# Designing a minibinder against a DUF4878 protein

The target is a DUF4878 domain-containing protein from Bacteroidota.

Target sequence: MKKIIAIAGAALLFVSCSNGPKNTVQNFTENMAKGKVDEAKKYATESTGKLVDFAASVGGTPIEPNYKFEFIKDSIVDNKAWVKFKNQEGKEEEMQVVKIDGKWLVHIDSKK

Starting binder sequence: SEEMRAIEAELDALRVRLAKEAIDKQKAKGPLTGSDFLRILREVEDKAQARRRELEAELAARNQ

The predicted pose of the binder on its target:
């Protein structure tokens, strides 16, 4: 019984692709585009969510309700990943996500 | 500590001011895009972290 439970648990832990970097960035960007800041923050680190709140407080969240997330590729190294996608202008963007407590979260980092 | 809370509060005030300035400047040129938004957030955080390093250095100098 213990071995069966451990195997099942391990298999669930390795199904991270269904809730991986791509889905995190999709949910963050689509919710932001709809003006759903509180929903978008669920897909961001605490520090990034705070930064988004600062921008929202000064009316700086771009609204594009018809935006559809368009995935290009991601690169995953340990607990960090970078997701490339097309924004609403058709321009390539790259967004960093970090894995914290088993969850991938958008993280805005300083260049330094 | 109380000194670290003061630093955090100063950085938050700085982030709000920088975000407002950058967003207002960009909106004067046209509607804010998703690319503008992301670039502005990165720039704000870059400047906030540079300021944090200054404040932490000042605190360390006072406590030597």
């Amino acid at each position: 019984m213990k071995k069966i439970i451990a195997i099942a648990g391990a298999a669930l832990l390795f199904v991270s692709c269904s809730n991986g970097p791509k889905n995190t960035v999709q949910n963050f960007t689509e919710n932001m585009a709809k003006g759903k800041v509180d929903e978008a923050k669920k897909y961001a680190t605490e520090s990034t969510g705070k930064l988004v709140d600062f921008a929202a407080s000064v009316g700086g969240t771009p609204i594009e309700p018809n935006y559809k997330f368009e995935f290009i590729k991601d690169s995953i190294v340990d607990n960090k990943a970078w997701v490339k996608f097309k924004n609403q202008e058709g321009k390539e963007e790259e967004m960093q996500v970090v894995k914290i407590d088993g969850k991938w979260l958008v993280h805005i980092d300083s260049k330094k | 500590s109380e000194e670290m809370r003061a630093i955090e509060a100063e950085l938050d005030a700085l982030r709000v001011r920088l975000a407002k300035e950058a967003i207002d400047k960009q909106k004067a040129k046209g509607p804010l895009t998703g690319s503008d938004f992301l670039r502005i957030l990165r720039e704000v955080e870059d400047k906030a972290q540079a300021r944090r390093r200054e404040l932490e250095a000042e605190l360390a100098a006072r406590n030597q």

All structures and binding outcomes described here are computational predictions, and none comes from an assay.

## Round 1: L41V

What happens when L41V shortens a leucine in the binder's second helix?

Prediction: The variant ranks lower than the starting design, which remains the template, the best design so far. Binder Leu41 rests against target Leu51, and valine keeps that contact while adding target Ile108. The contacts do not explain the loss, though valine's weaker preference for helices may contribute.

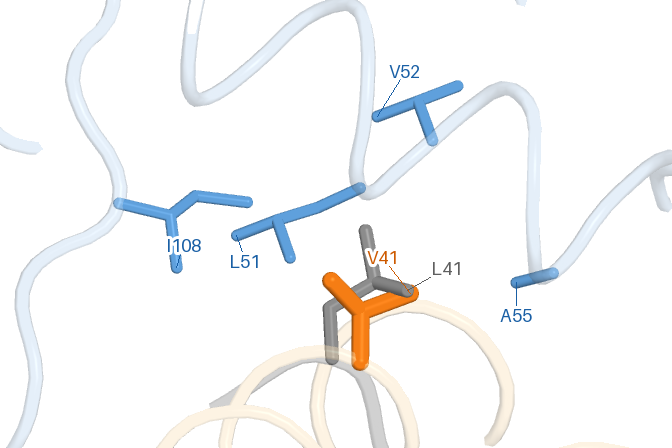
L41V, with the old side chain in gray, the new one in orange, and target Leu51, Val52, Ala55 and Ile108 in blue. Here and below, any dashes link polar atoms that lie close in one sampled model; the text goes by what most predictions agree on, which may be fewer bonds.

## Round 2: A19L

How does the binder respond when A19L enlarges an alanine in its first helix?

Prediction: It is predicted to bind better, and A19L joins the template. Alanine only grazes target Val58, whereas leucine lies against Phe54 and Ala55 on a target helix. The longer side chain probably helps by covering more of this nonpolar surface.

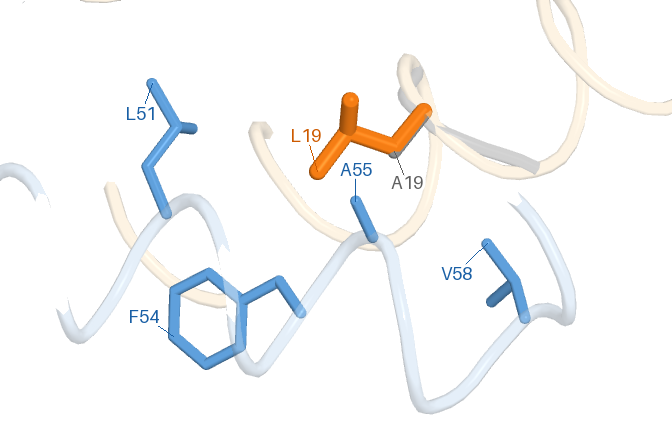
A19L with target Leu51, Phe54, Ala55 and Val58.

## Round 3: L38E

What does a negative charge in the second helix, from L38E, do?

Prediction: The ranking is about the same, and the template keeps Leu38. Leucine touches target Glu93 and Met95. Glutamate loses the methionine and sits near the like charge of Glu93, while binder Ser35 and Arg42 lose hydrogen bonds to the target. These changes look unfavorable, so the contacts leave the tolerance unexplained.

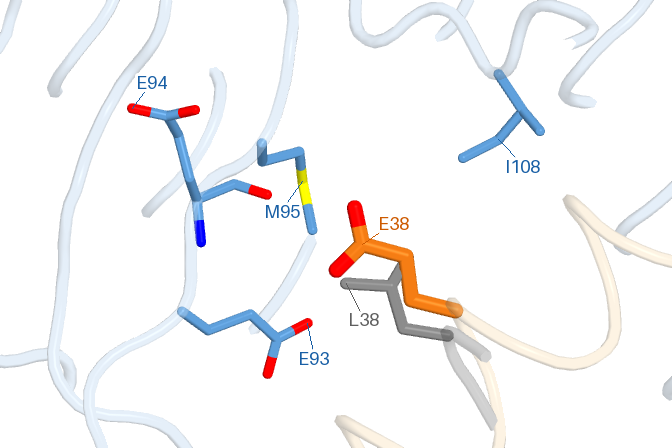
L38E with target Glu93, Glu94, Met95 and Ile108.

## Round 4: D12L

What if D12L trades a first-helix charge for a nonpolar side chain?

Prediction: The swap is disfavored by the calculation and dropped. Binder Asp12 forms a salt bridge with target Lys50 and touches target Phe54; leucine keeps only the latter. Other contacts come and go, but losing the charge pair is a likely cause.

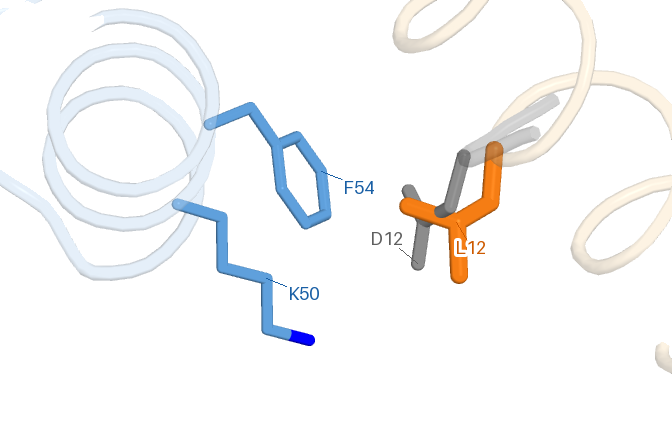
D12L beside target Lys50 and Phe54.

## Round 5: D46E

Does it matter when D46E lengthens an acidic side chain in the second helix?

Prediction: The variant ranks about level with the template, which stays. Aspartate touches target Ser110 and Lys111 and hydrogen-bonds to the lysine's backbone. Glutamate retains only the serine contact, suggesting that this bond is dispensable.

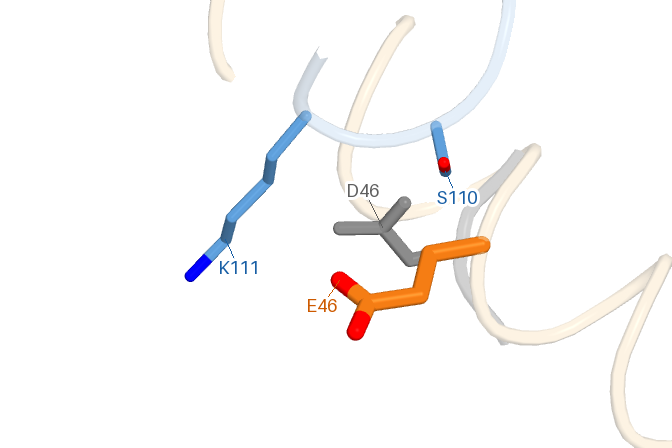
D46E beside target Ser110 and Lys111.

## Round 6: R15F

How does an aromatic ring fare when R15F places it in the first helix?

Prediction: The swap is predicted to impair binding, so the binder keeps Arg15. Both side chains lie against target Leu51 and Phe54. Farther away, binder Asp46 loses its bond to target Lys111, and binder Gln49 leaves target Ser110. Similar losses are tolerated in round 5, so arginine's charge or flexibility may be what matters.

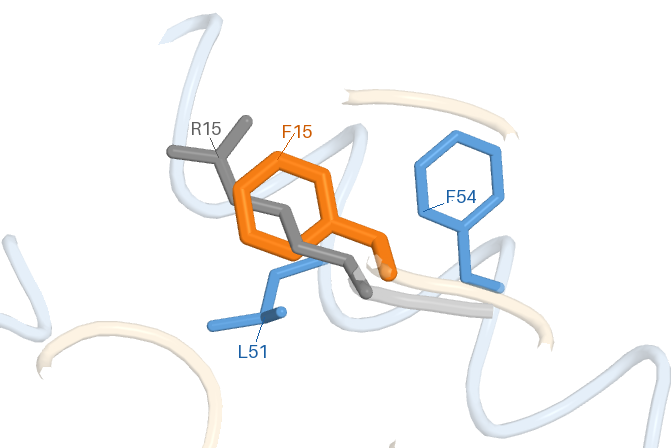
R15F with target Leu51 and Phe54.

## Round 7: I23V

What follows when I23V trims a carbon from a first-helix isoleucine?

Prediction: The design ranks higher and becomes the template. Isoleucine touches target Ala55 and Gly60, while valine touches Val58 and Gly60. The smaller side chain may fit better where the target helix gives way to a loop, although the contacts show no clear reason.

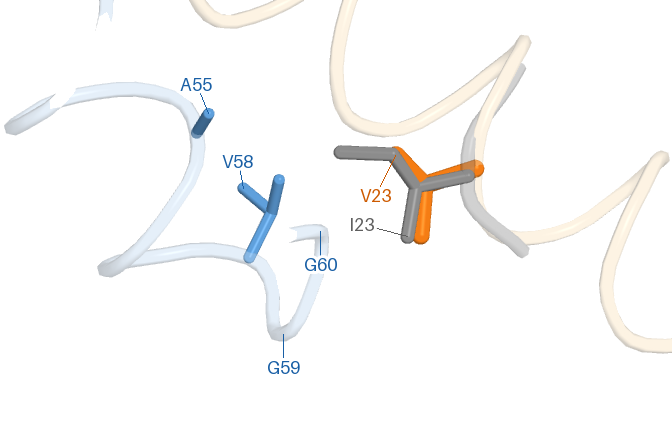
I23V with target Ala55, Val58, Gly59 and Gly60.

## Round 8: G34I

What comes of G34I, which replaces glycine with a branched residue at the start of the second helix?

Prediction: The calculation favors the swap, and it is carried forward. Glycine offers only a backbone hydrogen bond to target Glu89. Isoleucine nestles among target Thr29, Met32, Ala33, Pro62 and Tyr67, and its backbone bonds to target Glu64 instead.

The adjoining binder loop also changes partners. Its Leu32 gains target Pro62 and a bond between its backbone and that of target Ile63, and its Thr33 moves from target Glu89 to Glu64. Filling a largely nonpolar pocket and securing the loop plausibly both contribute.

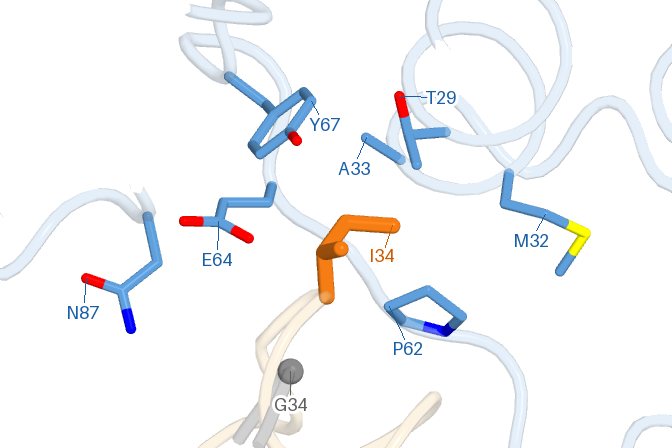
G34I among target Thr29, Met32, Ala33, Pro62, Glu64, Tyr67 and Asn87.

## Round 9: D46T

What happens when D46T removes the charge at binder position 46?

Prediction: Binding is predicted to change little, and the template keeps Asp46. Aspartate now hydrogen-bonds to target Ser110 and the backbone of target Lys111. Threonine preserves only the backbone bond, so neither the charge nor the serine bond appears essential.

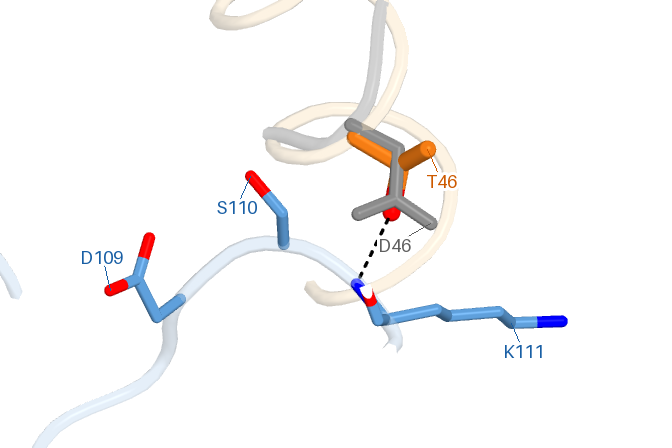
D46T with target Asp109, Ser110 and Lys111.

## Round 10: R42W

How does the second helix take a bulky tryptophan from R42W?

Prediction: The variant ranks about the same and is not kept. Arginine hydrogen-bonds to the backbone of target Glu94, whereas tryptophan spreads across target Glu94, Met95, Ile108 and Lys111. The added packing may simply offset the lost bond.

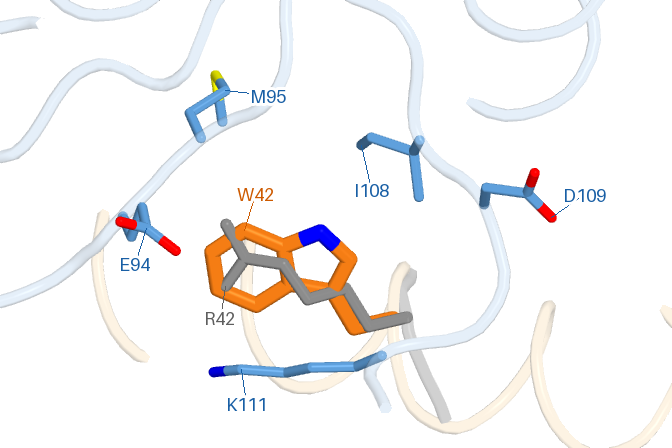
R42W with target Glu94, Met95, Ile108, Asp109 and Lys111.

## Round 11: D46E

What does D46E do now that the template carries Val23 and Ile34?

Prediction: The calculation again has no clear preference, and the binder retains Asp46. Glutamate gives up the hydrogen bonds to target Ser110 and Lys111 and finds no lasting partner, further evidence that this position contributes little.

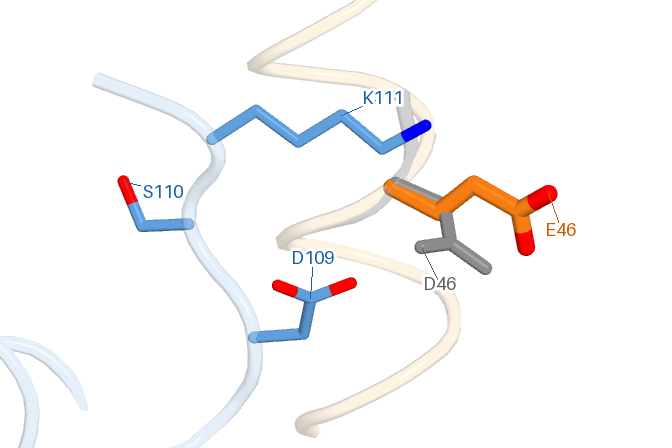
D46E near target Asp109, Ser110 and Lys111.

## Round 12: G30S

What if G30S puts serine in the loop between the binder's helices?

Prediction: The ranking hardly moves, so the template stands. Neither residue touches the target consistently. Binder Asp46 gains some packing against target Ser110, to no evident benefit.

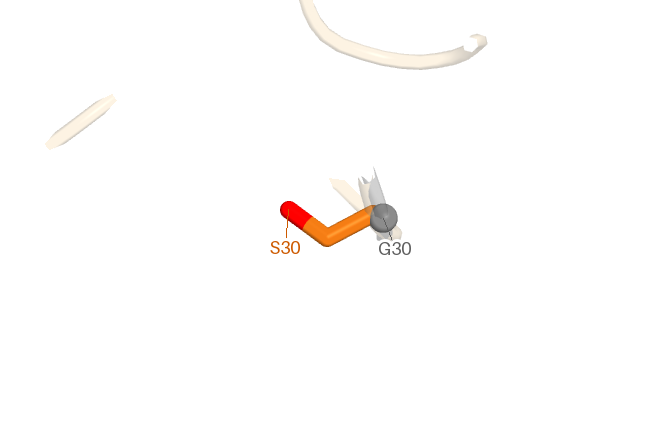
G30S, with no target residue close enough to be drawn.

## Round 13: L32V

How does the same loop respond to a shorter side chain from L32V?

Prediction: The variant is predicted to bind about as well, and leucine stays. Valine loses target Gly60 but keeps target Pro62 and the backbone pairing with target Ile63. That bond uses no side-chain atoms, which may explain the tolerance.

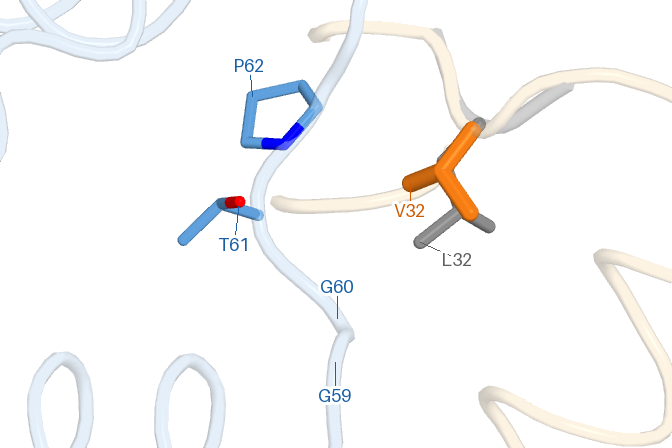
L32V with target Gly59, Gly60, Thr61 and Pro62.

## Round 14: L19K

What is the effect of L19K, which adds a positive charge to the first helix?

Prediction: The design ranks far lower, and the template keeps Leu19. Leucine covers target Phe54 and Ala55, whereas lysine touches Ala55 and Val58 and leaves the aromatic ring. Placing a charge against nonpolar surface probably adds a penalty for shedding water. Of alanine, leucine and lysine, only the favored leucine reaches Phe54.

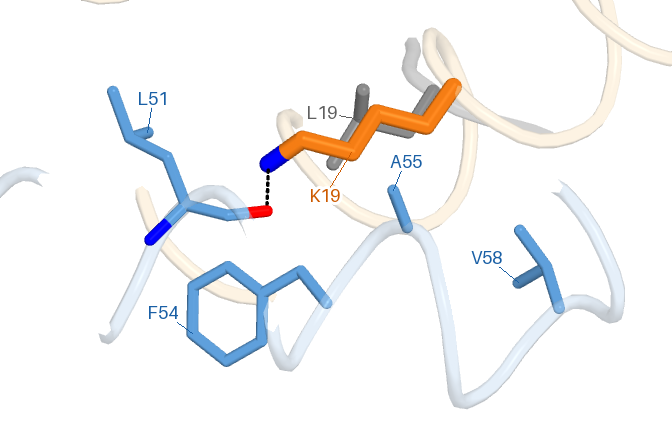
L19K with target Leu51, Phe54, Ala55 and Val58.

## Round 15: F37Y

What changes when F37Y adds a hydroxyl to a second-helix ring?

Prediction: The two designs rank about equally, so phenylalanine remains. Both rings contact target Met32 and Pro62, with tyrosine exchanging target Val52 for Gly60. The shared packing seems sufficient.

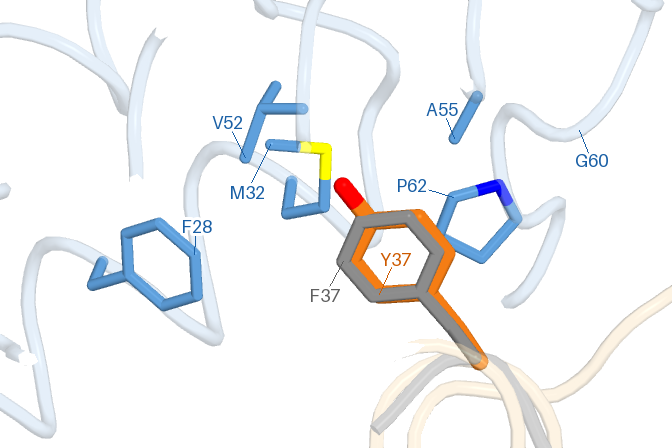
F37Y among target Phe28, Met32, Val52, Ala55, Gly60 and Pro62.

## Round 16: K20F

How does K20F, turning a first-helix lysine aromatic, affect the design?

Prediction: The swap is neither favored nor disfavored, and it is left out. Either side chain leans on target Val58, so lysine's carbon chain may already supply what this contact needs.

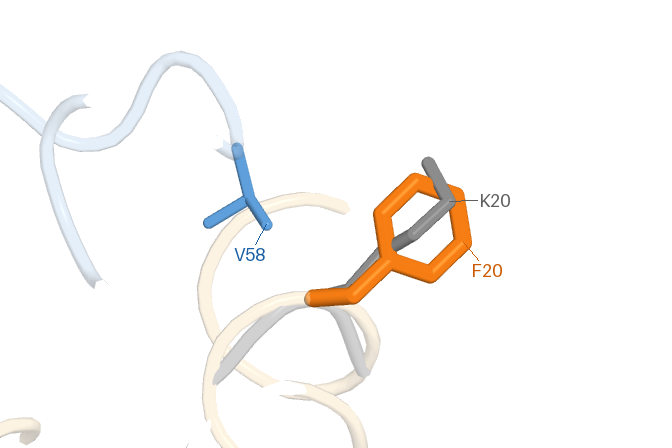
K20F beside target Val58.

## Round 17: V16I

What does an extra carbon from V16I do in the first helix?

Prediction: Computed binding is essentially unchanged, and the template keeps Val16. Both residues meet target Phe54, and the larger one finds no additional partner.

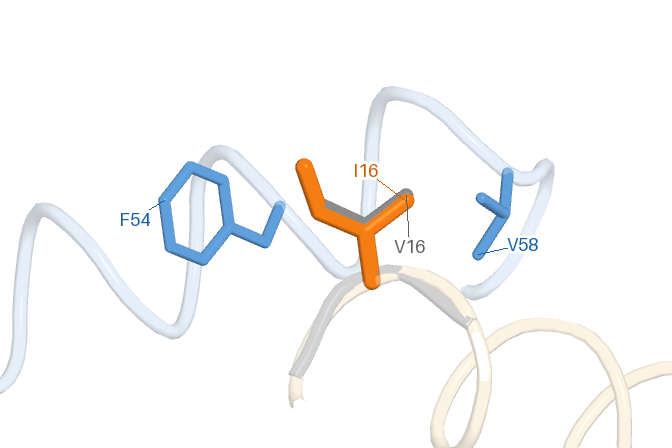
V16I with target Phe54 and Val58.

## Round 18: L38V

What happens when L38V makes binder position 38 smaller but leaves it nonpolar?

Prediction: The variant ranks alongside the template and is not adopted. Valine touches target Met95 just as leucine does. Since glutamate is also tolerated in round 3, this position appears undemanding.

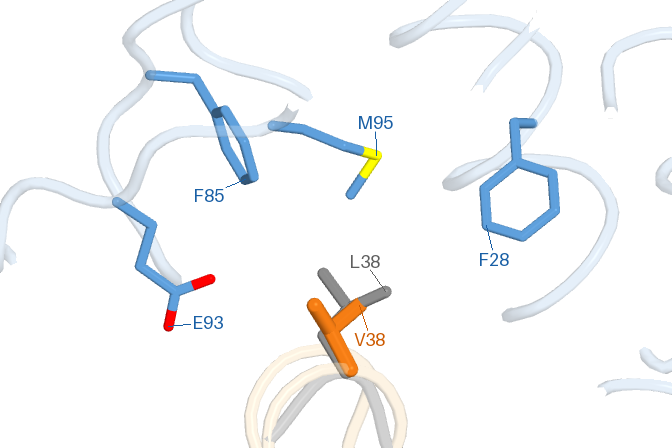
L38V with target Phe28, Phe85, Glu93 and Met95.

## What this target wants from a binder

The best design combines A19L, I23V and G34I. It ranks far higher than the start, and its interface is predicted with confidence.

Final binder sequence: SEEMRAIEAELDALRVRLLKEAVDKQKAKGPLTISDFLRILREVEDKAQARRRELEAELAARNQ

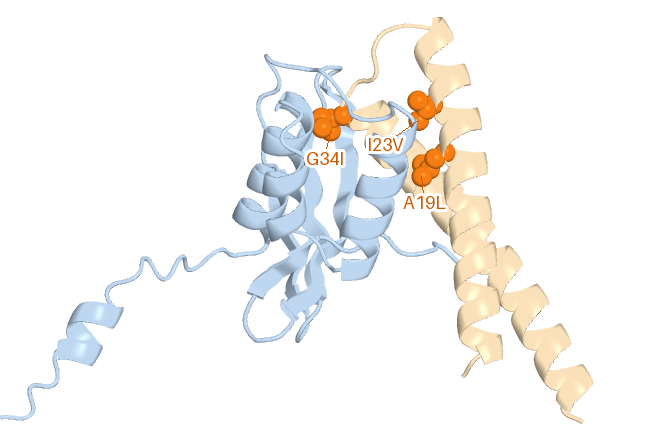
The final complex, with the target in pale blue, the binder in pale orange and the side chains that differ from the start as orange spheres.

The predictions favor well-fitted nonpolar side chains at two sites. Along the target helix bearing Phe54 and Ala55, they favor leucine at binder position 19, with valine over isoleucine at 23, near target Gly60. Around target Met32, Pro62 and Tyr67, they favor isoleucine over glycine at binder position 34. Beside it, the binder loop pairs with the backbone of target Ile63, and either phenylalanine or tyrosine serves at 37.

The calculation also prefers keeping binder Asp12 opposite target Lys50, Arg15 against target Phe54, and Leu41 against target Leu51. Binder positions 16, 20, 30, 32, 38, 42 and 46 accept the swaps tried without clear gain.

Above all, the predictions argue against lysine at binder position 19. They also disfavor shortening binder Leu41 to valine, or replacing the binder's charged Asp12 and Arg15 with leucine and phenylalanine, respectively, even though both sit beside nonpolar target surface.